Edits to a nanobody against a Streptomyces cupin protein

The surface covered by the nanobody ran from a largely hydrophobic patch of strands and loops across to the target's C-terminal helix and tail. The target was the Cupin 2 conserved barrel domain-containing protein of Streptomyces mangrovisoli. All structures and binding outcomes described here were computed, not measured.

Target sequence: MPKVSKLTASRVQQFGPVTDRREDMDGYTVEFVSFAADADLDGPLQALPGGQCPCPHWGYVFAGHVRFVFDDHEEVYETGDAFYTPPGHRPYVDAGTELLQFSPTEQLAELEQAIAKWMSQQQDG

Starting nanobody: QVQLVETGGGLVQAGGSLRLSCAASGSTSSIYAMGWFRQAPGKEREFVATIYLVDDVTYYADSVKGRFTISRDNGKNMVYLQMHSLKPEDTAIYYCAARPLFLFYYRGEYDYWGQGTQVTVSS

A model of the two together, with the target as the first chain:
């Protein structure tokens, strides 16, 4: 796949107010994410030591506002920004945000697997 | 983008056994748990069993513990419900369901559902 667009992504998932459209491309997972409501990772990040996301992201904000919180500062990205988010962050995304991000596929999969294992131990089933 | 198809339902006498199968297709890579629910006529849908695909941890409703076993085929996106010692009160439509994982929306809802398969246990 030399390119992907929102309408051509092979994996499309609707998670309540959030739509994720993704494609794996040359070791990176490309995601177009639409947020109809405010979102964060505070819950899932409990699965990780330190409560922080270890996966770096490179991206672009088509519309809206996202705040990445680090140990000693925060970065706010908004409509028209291209960004790099290094490991060690906690994201907070405002409703109405539309973004693109690239994440290393292996690191993203490891993160998701760790969260899934933590969830299996919560017996919420 | 995920389709679930149940098979294996039917009519069985009390004390008998059945094995239900659920085939998942489509965008299955994000599915982290699959389960079985059932609905008897005039009643609410109830939980039966769940399996977590990352580590094969399982959970059962108290009413089926020791009689039903959920399992899966690692390579085929197949989940099974082996039912033994069936009782008339097990009569219901059995639904396969799947829980996707998405980091920004981790709430524990089953978002994908099959059409169901009828299990009828005669006395």
């Amino acid at each position: 796949m030399p390119k992907v667009s929102k309408l051509t992504a092979s994996r499309v998932q609707q998670f309540g107010p959030v739509t994720d459209r993704r494609e794996d491309m040359d070791g990176y997972t490309v995601e177009f994410v639409s947020f109809a409501a405010d979102a964060d990772l505070d819950g899932p990040l409990q699965a990780l030591p330190g409560g922080q996301c270890p996966c770096p992201h490179w991206g672009y904000v088509f519309a809206g506002h996202v705040r990445f919180v680090f140990d000693d500062h925060e970065e706010v990205y908004e409509t028209g920004d291209a960004f790099y988010t290094p490991p060690g962050h906690r994201p907070y995304v405002d409703a109405g945000t539309e973004l693109l991000q690239f994440s290393p596929t292996e690191q993203l999969a490891e993160l998701e697997q760790a969260i899934a294992k933590w969830m299996s131990q919560q017996q919420d089933g | 983008q995920v389709q679930l198809v149940e098979t294996g339902g039917g009519l069985v006498q009390a004390g008998g056994s059945l094995r239900l199968s659920c085939a998942a297709s489509g965008s299955t890579s994000s599915i982290y748990a699959m389960g079985w629910f059932r609905q008897a006529p005039g009643k609410e849908r109830e939980f039966v069993a769940t399996i977590y695909l990352v580590d094969d941890v399982t959970y059962y409703a108290d009413s089926v513990k020791g009689r039903f076993t959920i399992s899966r085929d690692n390579g085929k996106n197949m989940v099974y419900l082996q039912m033994h010692s069936l009782k008339p009160e097990d009569t219901a439509i059995y639904y396969c369901a799947a829980r996707p994982l998405f980091l920004f929306y981790y709430r524990g809802e089953y978002d994908y559902w099959g059409q169901g398969t009828q299990v009828t246990v005669s006395s």

Residues were numbered sequentially along each chain, not by an antibody scheme. Each design was made from, and compared with, the best so far, called the incumbent.

The first design changed the binder's Pro100 to Val and Leu103 to Lys, both in CDR3. The proline had rested on target Phe15, and the leucine among target Leu41, Leu111, Glu112 and Ile115. Following these edits, the nanobody was predicted to bind far less tightly. It could not be placed reliably on the target. A charge in mostly hydrophobic surroundings was a plausible cause, although the edits were not separated.

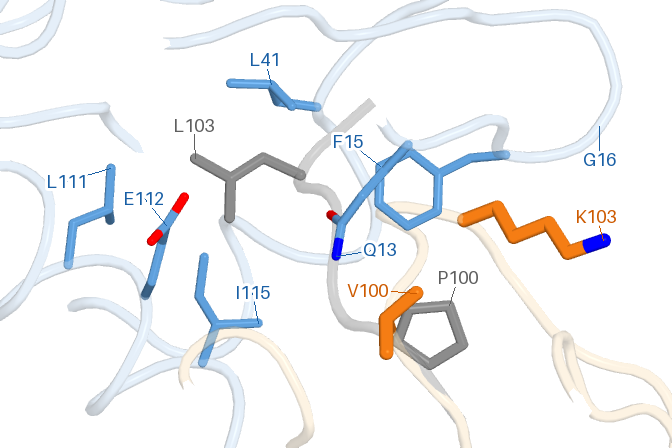
Pro100 to Val and Leu103 to Lys laid onto the earlier pose, with old side chains gray, new ones orange, and target residues including Phe15, Leu41 and Ile115 blue. The close-ups each come from a single predicted structure, whose polar contacts are dashed; the text goes by what most predictions agree on, which may be fewer bonds.

The next design combined Ser29 to Gly and Ser30 to Asp in CDR1 with Tyr59 to Phe in CDR2. The old residues had hydrogen-bonded to the target's Arg11, Gln13 and Ser120 backbone, respectively. Placed in the incumbent, these edits shifted predicted binding very unfavorably. No dependable complex emerged, perhaps because several hydrogen bonds were disturbed together.

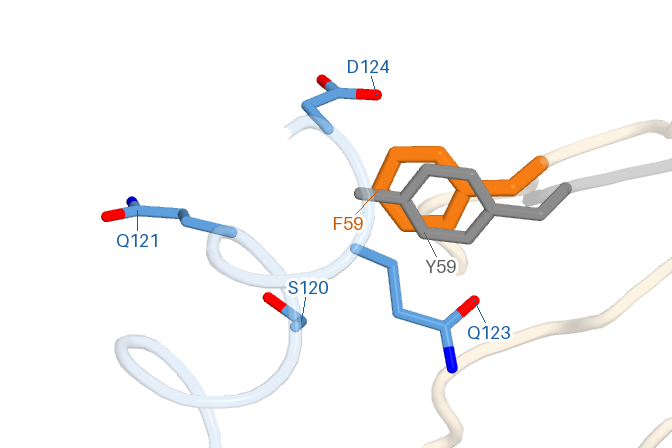
Tyr59 to Phe beside target Ser120, Gln121, Gln123 and Asp124.

Pro100 to Ser altered only the CDR3 proline lying against target Phe15. After this edit, the modelled binder held on about as tightly as the incumbent, which was retained. Serine only grazed Phe15, while binder Leu101 gained contact with target Ile115 and binder Tyr106 lost target Gly43. The proline ring thus appeared dispensable.

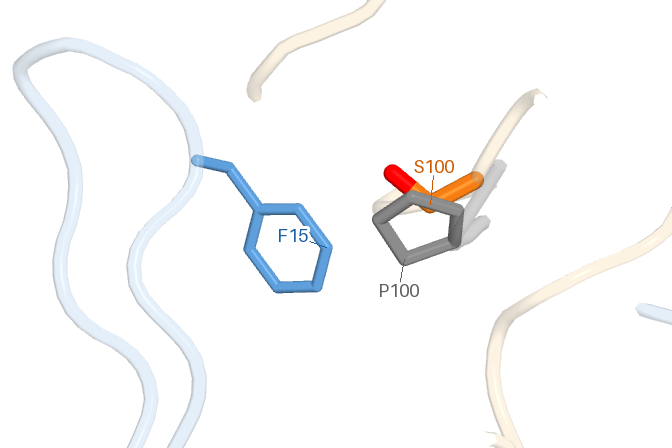
Pro100 to Ser beside target Phe15.

Val57 to Pro replaced a CDR2 residue that had just brushed target Ser120 and Gln121. The edit was predicted to be strongly affinity-reducing, and the binder's position became uncertain. Such marginal contacts could hardly explain this. Proline, which restricts the backbone and lacks an amide hydrogen, may have distorted CDR2.

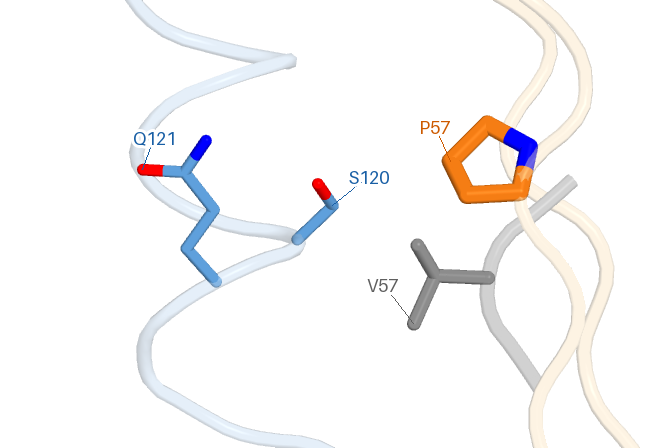
Val57 to Pro beside target Ser120 and Gln121.

Ser29 to Asp in CDR1 was paired with Phe104 to Trp in CDR3. The serine had hydrogen-bonded to target Arg11, and the phenylalanine had sat in a pocket of target Phe35, Ala39, Asp40, Leu41, Pro91 and Val93. The pair made for a better predicted binder, which became the incumbent. Asp29 formed a salt bridge with Arg11, and Trp104 kept the pocket contacts while also reaching target Val18. Among nearby adjustments, binder Leu103 traded target Leu111 and Glu112 for Pro44, and binder Asp111 met target Phe15. Charge pairing, a fuller pocket or both could have produced the gain.

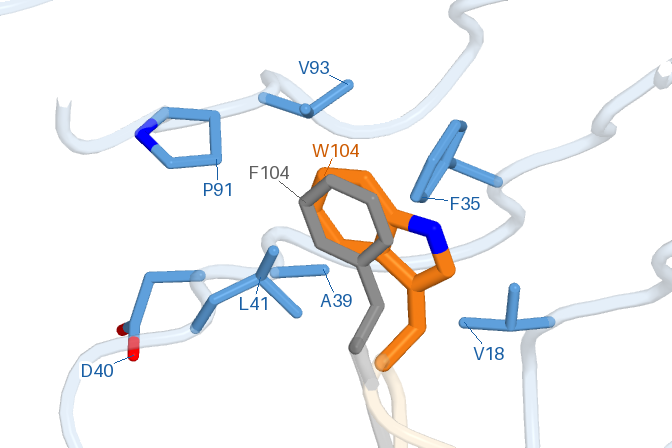
Phe104 to Trp among target Val18, Phe35, Leu41, Pro91 and Val93.

Another design changed Val57 to Leu in CDR2, with Tyr106 to Phe and Asp111 to Ser in CDR3. On the target, the valine had skimmed Ser120, the tyrosine had touched Pro44 and Met119, and the aspartate had lain against Phe15. Binding was expected to be stronger than the incumbent's, and all three edits were carried forward. Leu57 settled against Ser120, Phe106 added target Gly43 and Ile115, and Ser111 stayed on Phe15. Closer packing or removal of a charge beside an aromatic ring may have helped, but no single edit could be credited.

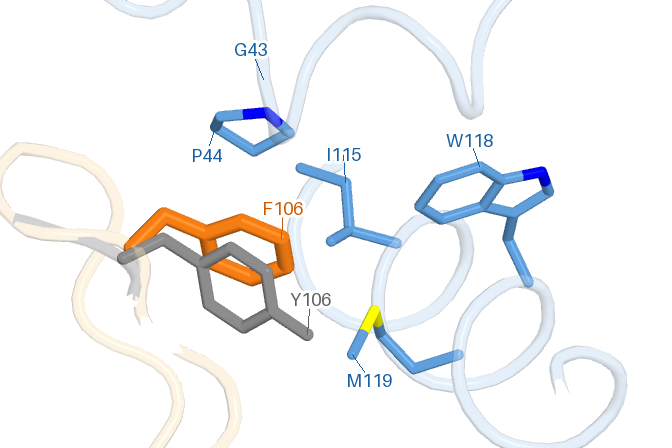
Tyr106 to Phe near target Gly43, Pro44, Ile115 and Met119.

Leu103 to Ile reshaped the CDR3 side chain that now touched target Pro44 and Ile115. Following this edit, the nanobody was predicted to bind about as tightly as the incumbent, so leucine stayed. Isoleucine contacted target Leu41 instead, suggesting that one hydrophobic contact could substitute for another here.

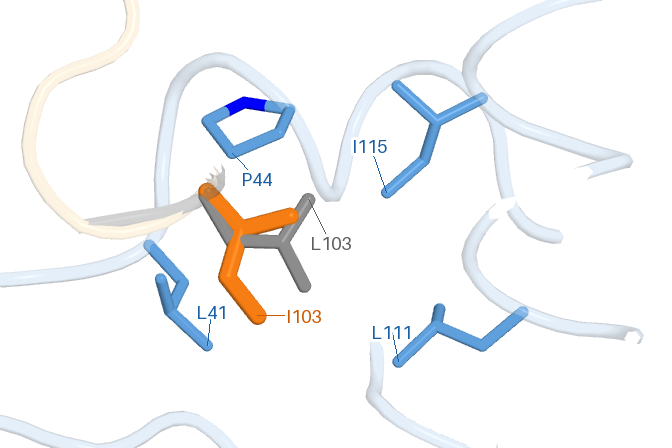
Leu103 to Ile among target Leu41, Pro44, Leu111 and Ile115.

Ser30 to Gln in CDR1 came with Tyr59 to Ile in CDR2. The serine had hydrogen-bonded to target Gln13, while the tyrosine had bonded to the backbone of target Ser120 and leaned on Gln123. In the incumbent, these edits shifted computed binding unfavorably. Gln30 still touched Gln13 but hydrogen-bonded to target Glu112, and Ile59 kept only the Gln123 contact. The new hydrogen bond apparently did not compensate for those lost, though either edit could have been responsible.

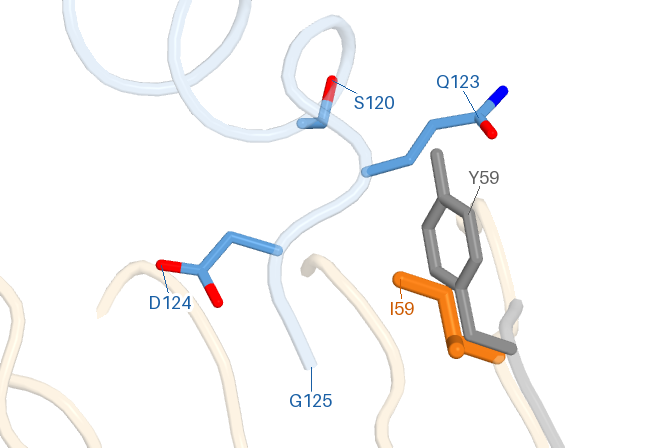
Tyr59 to Ile beside target Ser120, Gln123, Asp124 and Gly125.

Val54 to Glu in CDR2 was combined with Phe102 to Met and Tyr105 to Gln in CDR3. The valine had lain on the target helix at Gln113, Ala116 and Lys117. The phenylalanine had covered target Gln13, Phe15, Val18 and Asp20, and the tyrosine target Phe15, Gly16 and Pro17. After these edits, the binder was predicted to hold on far more loosely, with no well-defined placement. Removing both rings around Phe15 was a likely cost, as was putting a charge against Ala116, but their shares were unresolved.

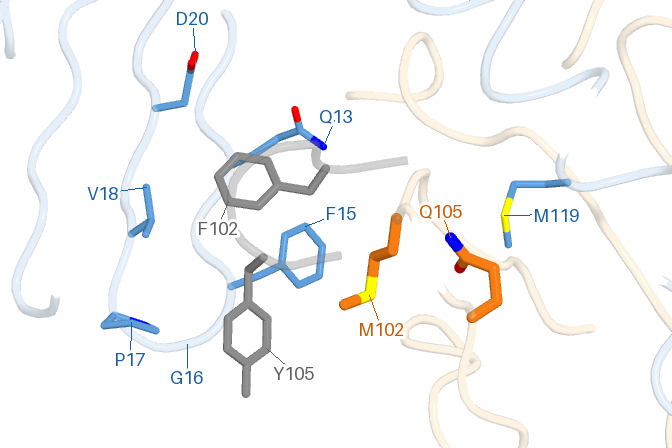
Phe102 to Met and Tyr105 to Gln laid onto the earlier pose, near target Gln13, Phe15, Pro17 and Val18.

Leu101 to Ser shortened a CDR3 side chain that had rested against target Glu112. This edit was classed as strongly affinity-reducing in the prediction, which gave no trustworthy complex. The visible contact seemed too modest for so large an effect, so the leucine may also have supported the shape of CDR3.

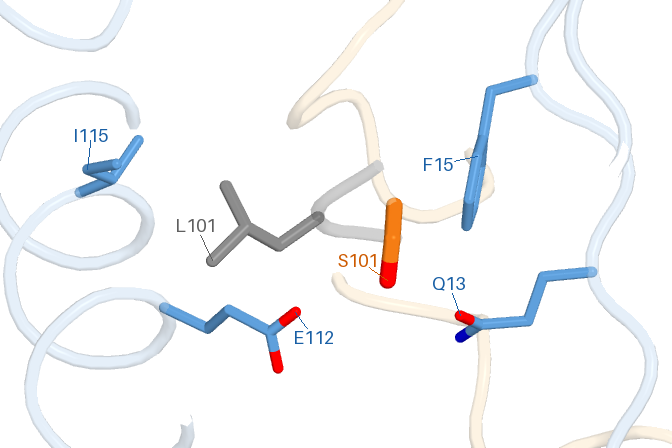
Leu101 to Ser near target Gln13, Phe15, Glu112 and Ile115.

Val54 to Thr exchanged a methyl group for a hydroxyl where CDR2 met target Gln113, Ala116 and Lys117. The edit made for a worse binder in the model. Threonine retained only Ala116, and binder Leu103 lost target Ile115. Because valine and threonine are similar in shape, this stretch of helix probably favored a nonpolar partner.

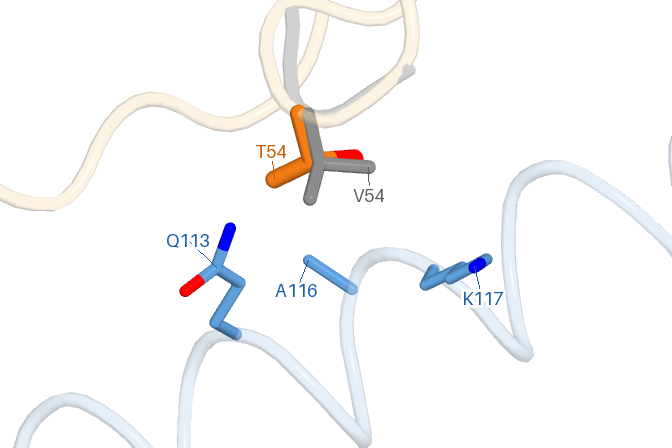
Val54 to Thr beside target Gln113, Ala116 and Lys117.

Tyr32 to Asp in CDR1 accompanied Pro100 to Thr in CDR3. The tyrosine had covered target Ala116 and Met119, and the proline target Phe15. For this variant, binding was expected to be far weaker than the incumbent's. Asp32 scarcely reached Met119, and Thr100 made only glancing contact with target Gln13 and Phe15. Since serine had been tolerated at position 100, replacing the ring at 32 with a charge was the likelier cause, although threonine was never tested alone.

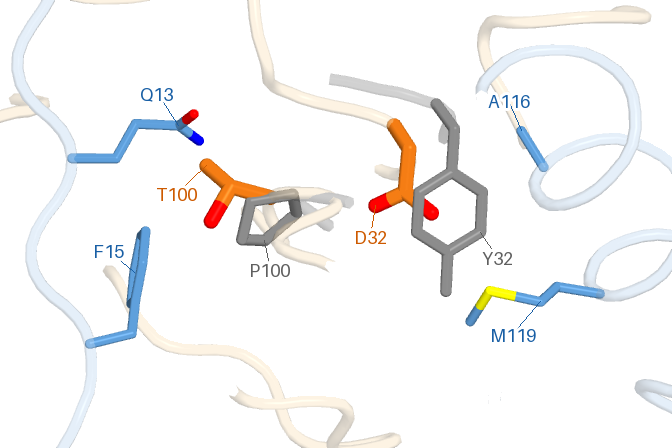
Tyr32 to Asp and Pro100 to Thr near target Gln13, Phe15, Ala116 and Met119.

Phe106 to Leu replaced the CDR3 ring that had touched target Gly43, Pro44, Ile115 and Met119. Following this edit, the nanobody was predicted to bind more tightly, and it became the incumbent. Leu106 itself kept only Met119, but binder Leu103 regained target Leu111, and binder Arg99 recovered a salt bridge to target Asp124 seen in the starting design. The smaller side chain may have let the rest of the loop seat better, since its own contacts did not explain the gain.

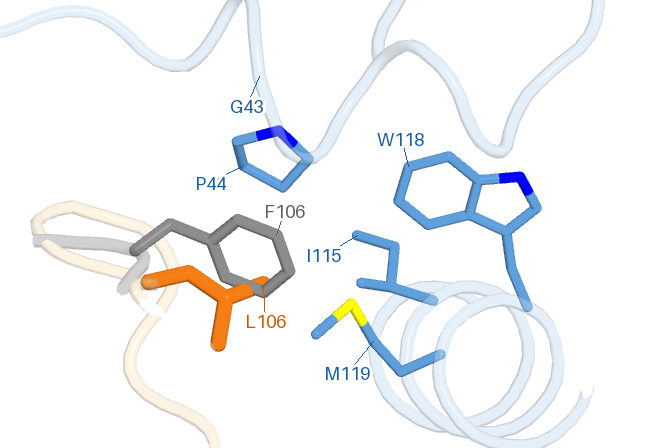
Phe106 to Leu near target Gly43, Pro44, Ile115 and Met119.

Tyr52 to Phe in CDR2 was joined by Arg99 to Trp in CDR3. The tyrosine had touched target Ser120 and hydrogen-bonded to target Asp124, the arginine's salt-bridge partner. Introduced into the incumbent, the pair shifted modelled binding very unfavorably and left no credible arrangement of the complex. Both edits removed groups that had engaged Asp124, which may have released the target's tail, and the bulk of tryptophan could also have interfered.

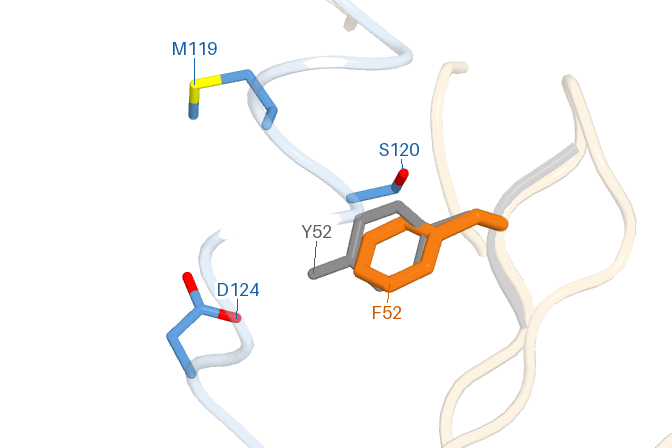
Tyr52 to Phe laid onto the earlier pose, near target Met119, Ser120 and Asp124.

Leu103 to Lys was then made alone, where CDR3 contacted target Pro44, Leu111 and Ile115. After this edit, the binder's predicted hold was far looser than the incumbent's, and its position could not be established. With isoleucine tolerated at the same site, the result pointed to the cost of burying a charge, which might also have sufficed to explain the first design.

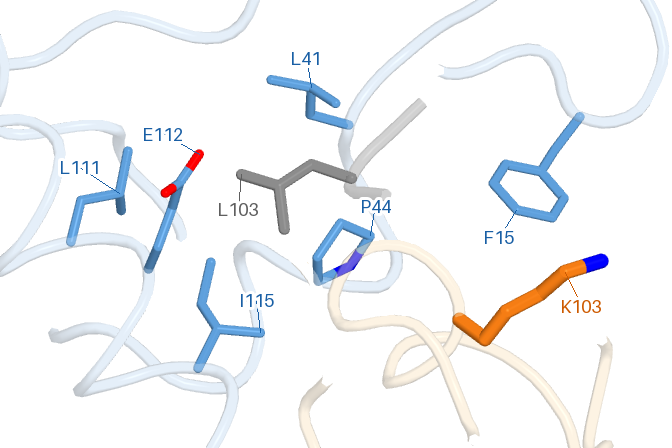
Leu103 to Lys laid onto the earlier pose, among target Leu41, Pro44, Leu111 and Ile115.

The best design overall carried Ser29 to Asp, Val57 to Leu, Phe104 to Trp, Tyr106 to Leu (by way of Phe) and Asp111 to Ser. It was predicted to bind far better than the starting nanobody, through a confidently modelled interface.

Final nanobody: QVQLVETGGGLVQAGGSLRLSCAASGSTDSIYAMGWFRQAPGKEREFVATIYLVDDLTYYADSVKGRFTISRDNGKNMVYLQMHSLKPEDTAIYYCAARPLFLWYLRGEYSYWGQGTQVTVSS

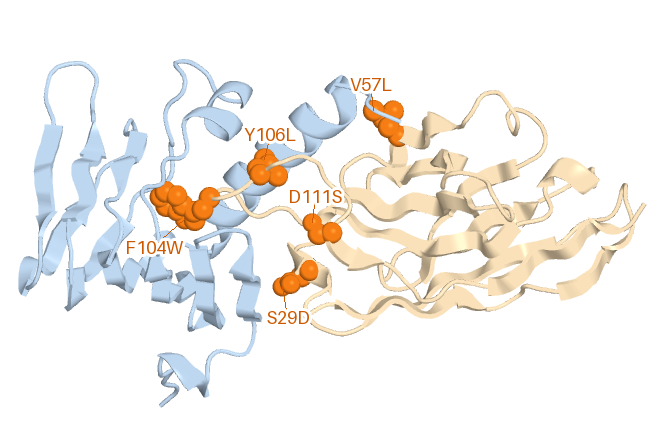
The whole final complex, with the target pale blue, the binder pale orange and side chains that differ from the start as orange spheres.

The predictions favored a hydrophobic CDR3 at the center of the interface: a large aromatic at binder position 104 in the pocket by target Phe35, Leu at 101, Leu or Ile at 103, and Leu over Phe at 106. Along the target helix they favored nonpolar Val at 54. Combined edits gave less direct support for rings at 102 and 105 around target Phe15, Tyr at 32, Leu at 57 and Ser at 111. The same caution applied to the polar rim, where binder Asp29 paired with target Arg11, binder Ser30 and Tyr59 supplied hydrogen bonds, and binder Tyr52 and Arg99 held target Asp124. Position 100 accepted serine as well as proline. The predictions argued against Lys at 103, Ser at 101, polar residues at 54 and Pro at 57, and against combinations that stripped away aromatic contacts or the polar partners of the target's tail.